# Substitutions in a minibinder against a Bacillales NAD(P)-binding protein

The starting design was a 64-residue minibinder modeled with two helices against an NAD(P)-binding domain-containing protein from Bacillales. All structures and outcomes were computed rather than measured, so every effect on binding is a prediction.

Target sequence: MKVIVIGANGDVGEHVIRKLADRKHEALAVAANENQIEDLVKLGAAQAIVYDEEKLIPYLQASDAVIYLTGVNPKKHTGKTVMVDHQSISDIIQLAQKSNVRRFVMMSAVKAEESETDPSRKIAAKDLPEDMLKAANLVYTVIRIGQLTDNPGNGTITLSEKIHNRKAEISREDAAEVLVESLDKEAVFHSTIEAASGDTPISKALSQF

Starting design: SERERKERFLQAFLEAFKNAPDSDPEYWRESLEAILKEYEEEGGLPDYAEEIRREFEEIAKEKQ

Here is the predicted structure of the unmutated complex.
């Protein structure tokens, strides 16, 4: 597959690039900074670019899938707010819908439960990027991952609609494997799933979801 | 421009709300007000925010 990886220079992104290359997928790595380009190509990206909306359009038109890992905004120098990250996600969703790319995998996080005893602790729009993706005309999967660790991956997870332990952990390597393996697993199409460390082989967990 | 990005995002938000199945209008309204509050703190869109609220309520009414 030809796969665009947004936020490829992050904690999980380097593992995603390596795993895509190992599976002989063609990865376009999209990064925040020019100084990250060479390292991403060395990891196995077929190409690496700094985020640029106009440059991204022809790649989206030629690609099969998007993996969205984190907000990558080339305008880091403009003073960011929470909504700048949401604007970036929205722009990429819009570009994908206008292109022939249909598969869209979003990395998200397992979130703490909201406090009902302190309403001032509610976080409005906390799921907004996920909600915007679900409303889009795309074959989406939202993958909420547990707390990331640097432990070696062991290729096994717990996968469900909701993980009871909201502080459950997952290695960066296993999180990346879940993201990459999900690309062609029809059982998780149009789904929001939660993944953490566990005992089920990743490919089996995704196929039986 | 930043103004064009904000307007584009607000239009994308309205479209997402319109297309969302089984959407709770109150949840989406809270999200809209959070966006508009942040934009007001950044210098605002004074001639646009009220129009967006009106469009939101029209969409919410149509989804009933």
């Amino acid at each position: 597959m030809k796969v665009i990886v947004i936020g490829a220079n992050g904690d999980v992104g380097e593992h995603v690039i390596r795993k895509l290359a190992d599976r002989k997928h063609e990865a376009l790595a999209v990064a925040a900074n020019e100084n990250q380009i060479e390292d991403l190509v060395k990891l196995g990206a077929a190409q690496a670019i700094v985020y640029d909306e106009e440059k991204l359009i022809p790649y989206l038109q030629a690609s099969d899938a998007v993996i969205y890992l984190t907000g990558v905004n080339p305008k880091k120098h403009t003073g960011k707010t929470v909504m700048v990250d949401h604007q970036s996600i929205s722009d990429i969703i819009q570009l994908a819908q206008k292109s022939n790319v249909r598969r869209f995998v979003m990395m998200s996080a397992v979130k703490a439960e909201e406090s009902e005893t302190d309403p001032s602790r509610k976080i409005a729009a906390k799921d907004l990027p996920e909600d915007m993706l679900k409303a889009a005309n795309l074959v989406y999967t939202v993958i909420r991952i547990g707390q990331l660790t640097d432990n070696p991956g062991n290729g096994t997870i717990t996968l469900s609609e909701k993980i009871h332990n909201r502080k459950a952990e997952i290695s960066r390597e296993d999180a990346a494997e879940v993201l990459v393996e999900s690309l062609d697993k029809e059982a998780v199409f149009h789904s929001t799933i939660e993944a953490a460390s566990g005992d089920t082989p990743i490919s089996k967990a995704l196929s039986q979801f | 421009s930043e103004r064009e990005r904000k307007e584009r995002f607000l239009q994308a938000f309205l479209e997402a709300f319109k297309n969302a199945p089984d959407s709770d209008p109150e949840y989406w309204r809270e999200s809209l007000e959070a966006i508009l509050k942040e934009y007001e703190e950044e210098g605002g869109l004074p001639d646009y925010a009220e129009e967006i609220r009106r469009e939101f309520e029209e969409i919410a009414k149509e989804k009933q």

On binder helix 1, Phe9 lay against target His86, Gln87, Ser90 and Met132, while Ala12, Phe13 and Ala16 met target Gln94, Leu128 and Met132, respectively. Binder Arg8 formed salt bridges with target Glu53 and Asp91. On helix 2, Tyr27 and Trp28 rested on target Asp131, Ile35 touched target Met83 and Leu128, and Glu38 and Tyr39 hydrogen-bonded to target Thr81 and Gln87, respectively.

Each mutant was built from and compared with the template, the best design up to that point. All substitutions were in the binder.

## p.Arg5Lys and p.Phe9Leu

This helix 1 pair was disfavored by the calculation. Lys5, like the arginine, only grazed target Gln87. Leu9 kept target His86, Gln87 and Met132 but lost Ser90, suggesting that it filled the site less completely than the ring.

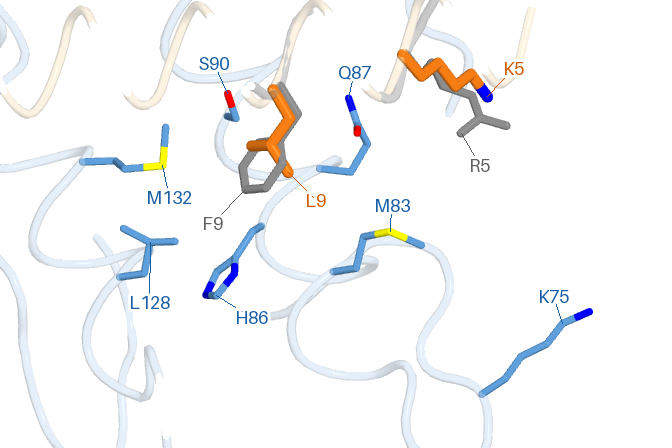
Substitutions p.Arg5Lys and p.Phe9Leu (old side chains gray, new orange) beside target His86, Gln87, Ser90 and Met132 (blue). In every panel, a dashed line is a polar contact in that particular model; the text counts only contacts that most of the models share.

## p.Phe9Tyr and p.Phe13Gly

These substitutions together made no appreciable difference. Tyr9 exchanged target His86 for Leu128, which position 13 gave up on becoming glycine. The pose shifted, and new contacts, including binder Trp28 with target Leu128, may have offset losses elsewhere.

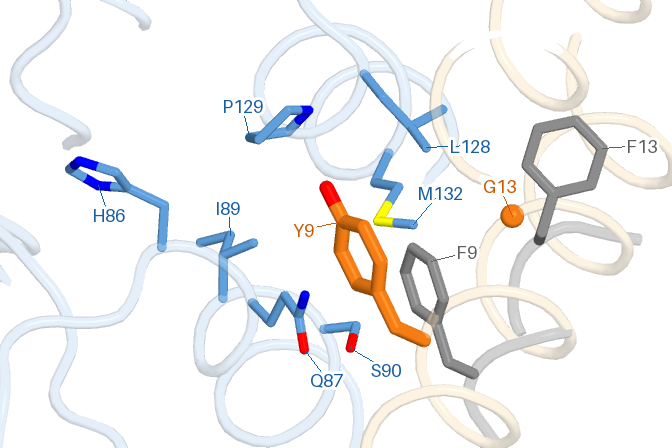
Substitutions p.Phe9Tyr and p.Phe13Gly with target His86, Gln87, Ser90, Leu128 and Met132.

## p.Phe9Leu

Alone, p.Phe9Leu was strongly disfavored. Leucine retained only target Gln87, losing His86, Ser90 and Met132. Hydrophobicity was apparently insufficient without a broad ring to span these residues.

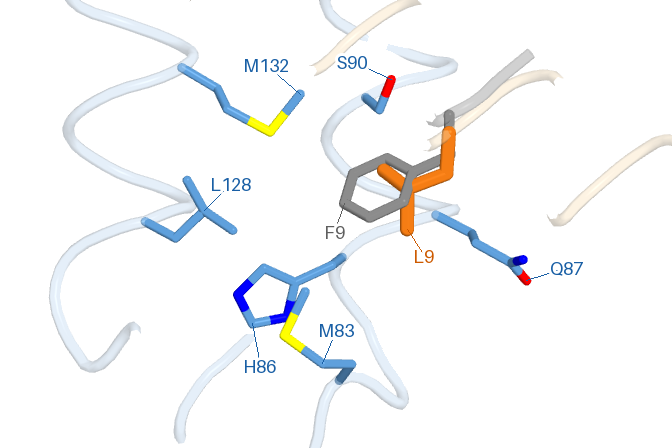
Substitution p.Phe9Leu with target His86, Gln87, Ser90 and Met132.

## p.Ile35Arg and p.Glu38Ile

The calculation disfavored this helix 2 pair. Arg35 traded packing against target Met83 and Leu128 for a hydrogen bond to His86, while Ile38 lost the glutamate's hold on target Thr81 and Met83. The new polar contact probably could not replace what was lost.

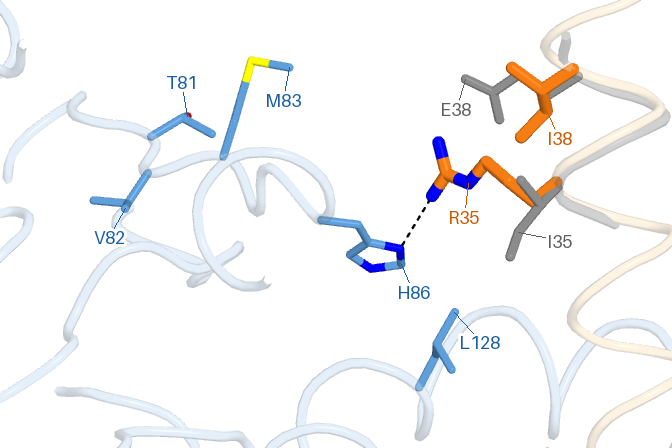
Substitutions p.Ile35Arg and p.Glu38Ile with target Thr81, Met83, His86 and Leu128.

## p.Lys6Met

This helix 1 substitution was favored by the calculation and entered the template. It removed a positive charge, but lysine and methionine both merely brushed target Gln87, so the contacts did not explain the gain.

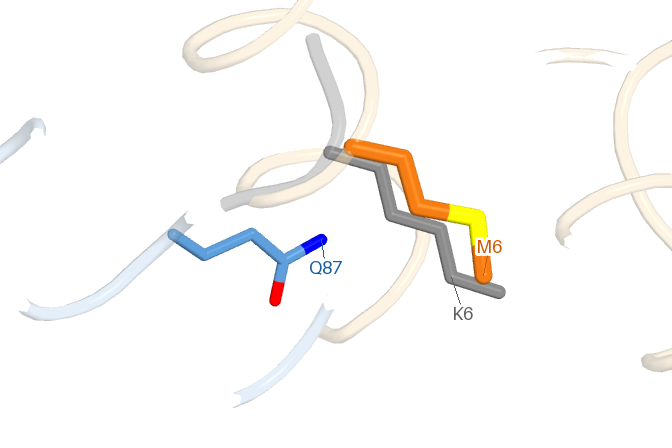
Substitution p.Lys6Met near target Gln87.

## p.Ala16Leu and p.Glu42Tyr

The double mutant was heavily disfavored. Leu16 extended beyond target Met132 to Ala135 and Ala136, and Tyr42 reached target His77, where the glutamate had no stable partner. These added contacts did not account for the decline, although crowding at position 16 was possible.

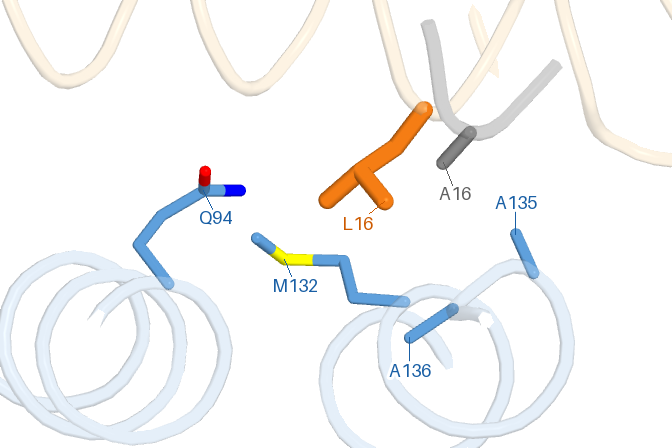
Substitution p.Ala16Leu with target Met132, Ala135 and Ala136.

## p.Phe9His and p.Ala20Met

The calculation strongly disfavored this combination. His9 kept target Gln87 and hydrogen-bonded to Asp91, but lost the phenylalanine's other partners, including Met83, Leu128 and Met132. In the binder loop, Met20 packed against target Lys134 and Ala135, where alanine had made little contact. A smaller, polar ring seemed poorly suited to the nonpolar surface around position 9.

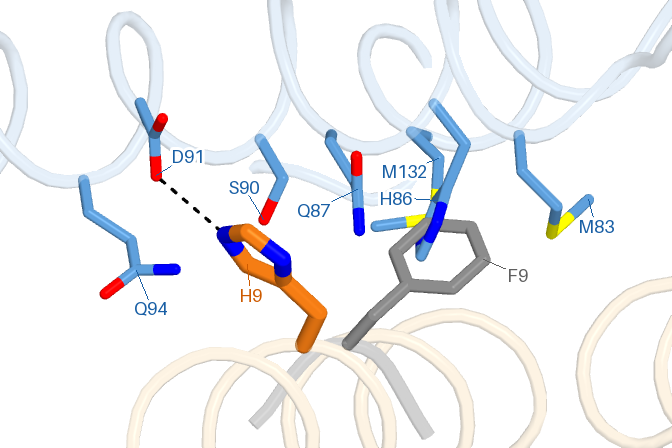
Substitution p.Phe9His with target Met83, Gln87, Asp91 and Met132.

## p.Glu38Lys and p.Tyr39Arg

Introducing these two basic residues was disfavored. Neither engaged the target steadily, so hydrogen bonds to target Thr81 and Gln87 disappeared along with packing against Met83. Binder Arg5 gained a hydrogen bond to Gln87, which evidently did not compensate.

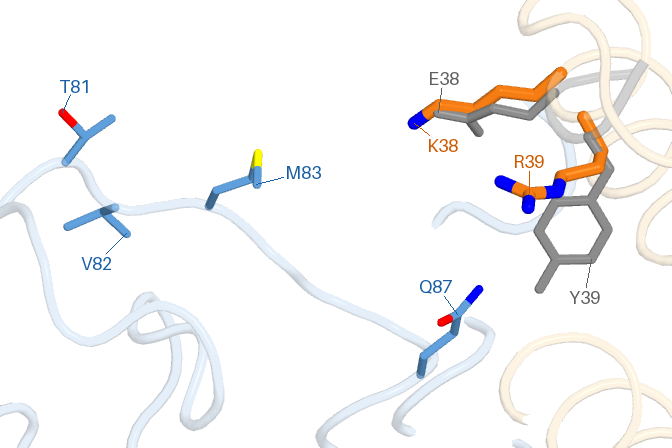
Substitutions p.Glu38Lys and p.Tyr39Arg with target Thr81, Met83 and Gln87.

## p.Ala12Trp and p.Glu30Gln

This mutant was disfavored by a wide margin. Trp12 added target Ser90, Ile93 and Met132 to the alanine's contact with Gln94, while position 30 on helix 2 remained peripheral. The contacts offered no clear cause, and the added bulk could not be separated from the lost charge.

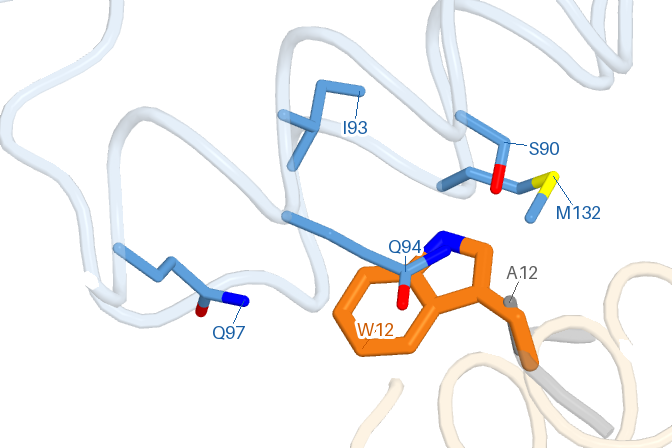
Substitution p.Ala12Trp with target Ser90, Ile93, Gln94 and Met132.

## p.Phe13Val

The calculation was essentially indifferent to p.Phe13Val. Valine touched target Met132 instead of Leu128, and binder Trp28 took up contact with Leu128. The same takeover had accompanied Gly13, suggesting that a neighbor could cover for the missing ring.

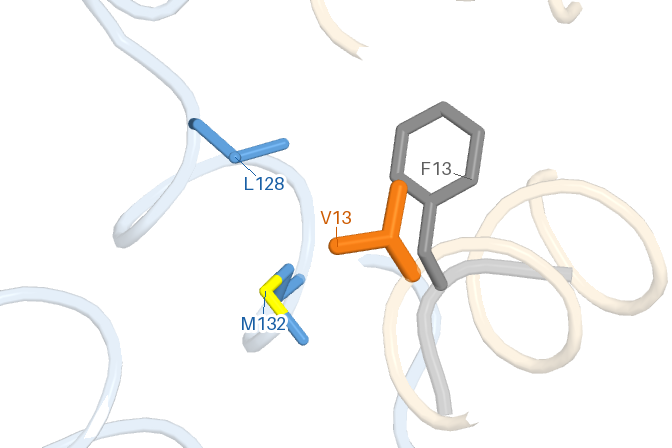
Substitution p.Phe13Val with target Leu128 and Met132.

## p.Glu42Asp

Shortening this helix 2 acid was neutral. Asp42 formed a salt bridge with target Lys80 that the glutamate had lacked. Such a pair may contribute little at the interface edge, where water competes for both charges.

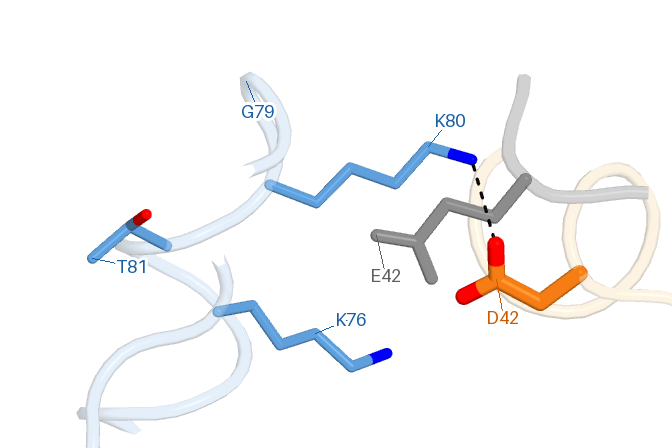
Substitution p.Glu42Asp with target Lys80.

## p.Lys37Glu and p.Glu38Phe

The calculation favored this pair, and the mutant became the template. Lys37 had lacked a stable partner, whereas Glu37 lay against target Pro119 and formed a salt bridge with Lys122. Phe38 gave up the hydrogen bond to target Thr81 but spread across Gly79, Lys80, Met83, Ser120 and Ile123. Binder Ile35 and Glu41 also reached target Ile123 and Pro119, respectively. Charge pairing and broader packing were both plausible contributors, but neither substitution was tested alone.

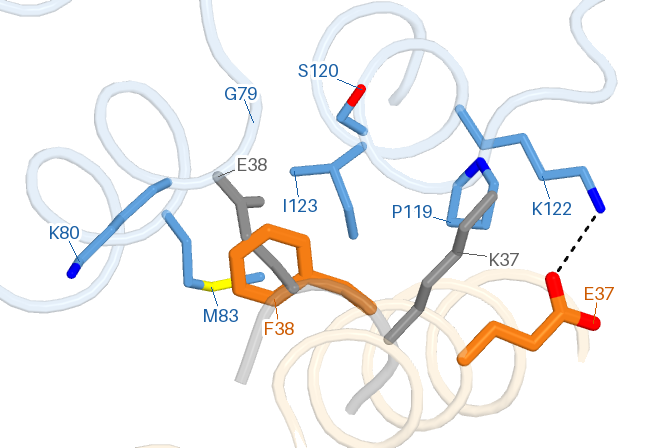
Substitutions p.Lys37Glu and p.Glu38Phe with target Gly79, Lys80, Met83, Pro119, Ser120, Lys122 and Ile123.

## p.Ala12Tyr and p.Asn19Trp

These helix 1 enlargements were disfavored. Where alanine now made only light contact, Tyr12 packed against target Ile93, Gln94 and Met132 and hydrogen-bonded to Gln97. Trp19, like the asparagine, scarcely reached target Ala135. Binder Glu37 lost target Pro119, hinting that bulk on one helix disturbed the seating of the other.

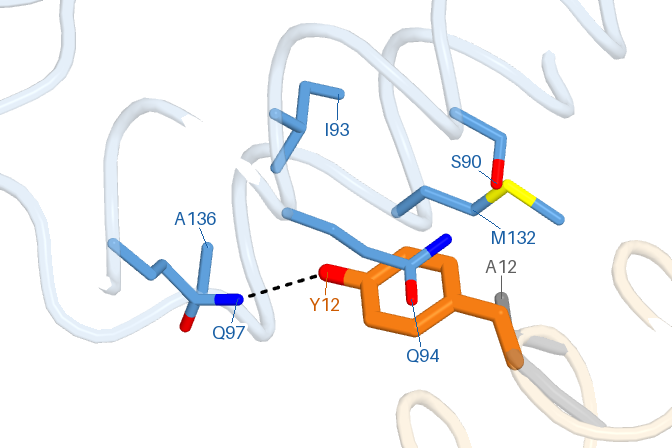
Substitution p.Ala12Tyr with target Ile93, Gln94, Gln97 and Met132.

## p.Ala16Trp and p.Ser31Val

This combination was sharply disfavored. Trp16 reached well beyond target Met132, contacting Ile93, Gln94, Gln97, Ala135 and Ala136 and hydrogen-bonding to Ser90. Val31 pressed on target Ala124 and Leu128, where serine had made only glancing contact. The pose shifted and helix 2 lost contacts with target Pro119, Ile123 and Lys126, as though the larger side chains had wedged it out of place.

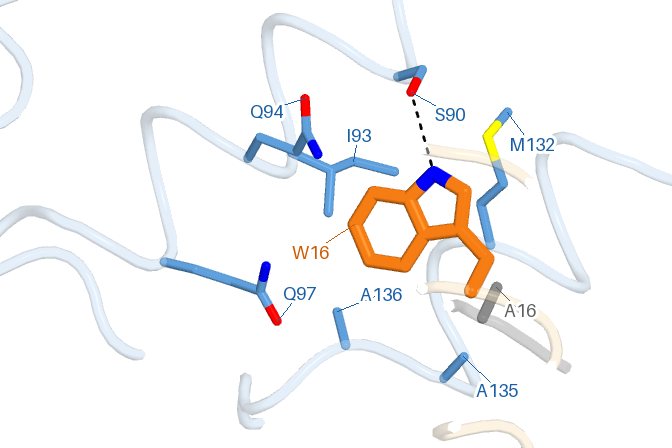
Substitution p.Ala16Trp with target Ser90, Ile93, Gln94, Gln97, Met132, Ala135 and Ala136.

## p.Phe9Tyr and p.Ala34Arg

This pair left the prediction about level. Tyr9 preserved all of the phenylalanine's contacts, consistent with a site suited to a six-membered aromatic ring. Arg34 touched target Ala124 rather than skimming Lys122 and Ile123. Binder Arg5 gained a salt bridge with target Asp91, perhaps balancing helix 2 losses at target Ile123, Lys126 and Leu128.

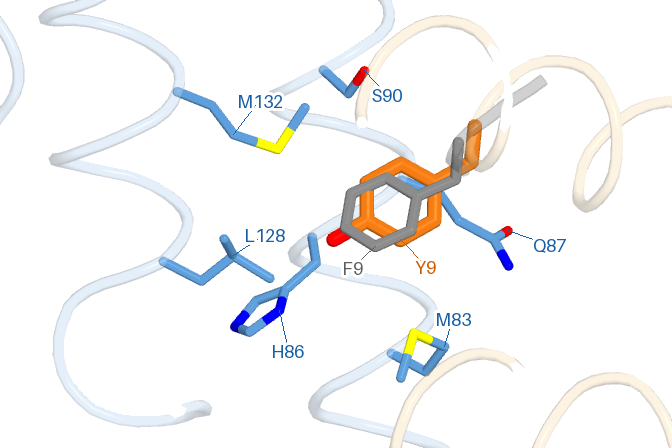
Substitution p.Phe9Tyr with target Met83, His86, Gln87, Ser90 and Met132.

## p.Phe9His and p.Ala16Lys

The calculation strongly disfavored this mutant. No reliable binding arrangement emerged, so new contacts could not be assigned. Both replaced residues had packed against target Met132, and polar side chains probably suited that surface poorly.

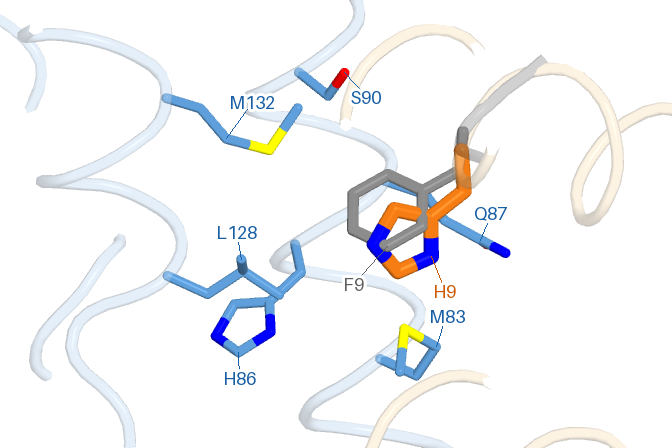
Substitution p.Phe9His, with the mutant laid onto the template's pose, beside target Met83, His86, Gln87, Ser90 and Met132.

## The final design and the target's preferences

The best design carried p.Lys6Met, p.Lys37Glu and p.Glu38Phe. It was favored over the starting design, and its interface was predicted with confidence.

Final design: SERERMERFLQAFLEAFKNAPDSDPEYWRESLEAILEFYEEEGGLPDYAEEIRREFEEIAKEKQ

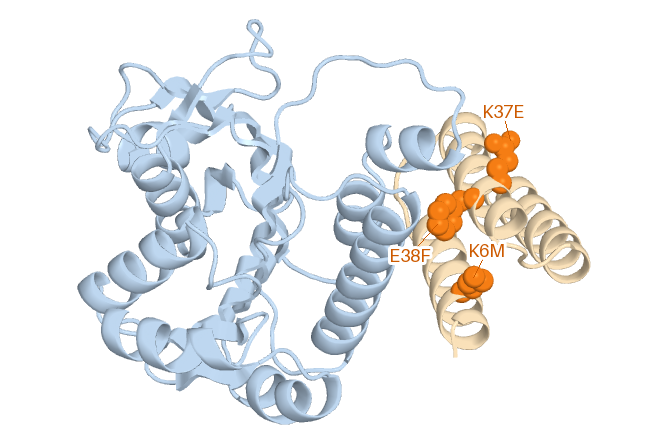
The final complex, with the target pale blue, the binder pale orange and side chains differing from the start as orange spheres.

The predictions favored a large aromatic residue at binder position 9, phenylalanine or tyrosine, against target Met83, His86, Gln87, Ser90 and Met132. On helix 2, they favored Phe38 across target Met83 and Ile123 together with an acidic residue at position 37 opposite target Lys122. Nonpolar Ile35 and aromatic Tyr39 also covered Met83, while binder Arg8, Tyr27 and Glu30 retained polar contacts with target Asp91, Asp131 and Lys126, respectively. Methionine was preferred to lysine at position 6 for unclear reasons, and position 13 tolerated a smaller side chain.

The predictions argued against leucine or histidine at position 9. Mutants with larger residues in place of Ala12 or Ala16, or basic residues at positions 35, 38 and 39, were also disfavored, although each carried two substitutions. Added contacts alone did not ensure better predicted binding, and the calculation generally favored keeping both helices seated on the target's Met83, Leu128 and Met132 surface.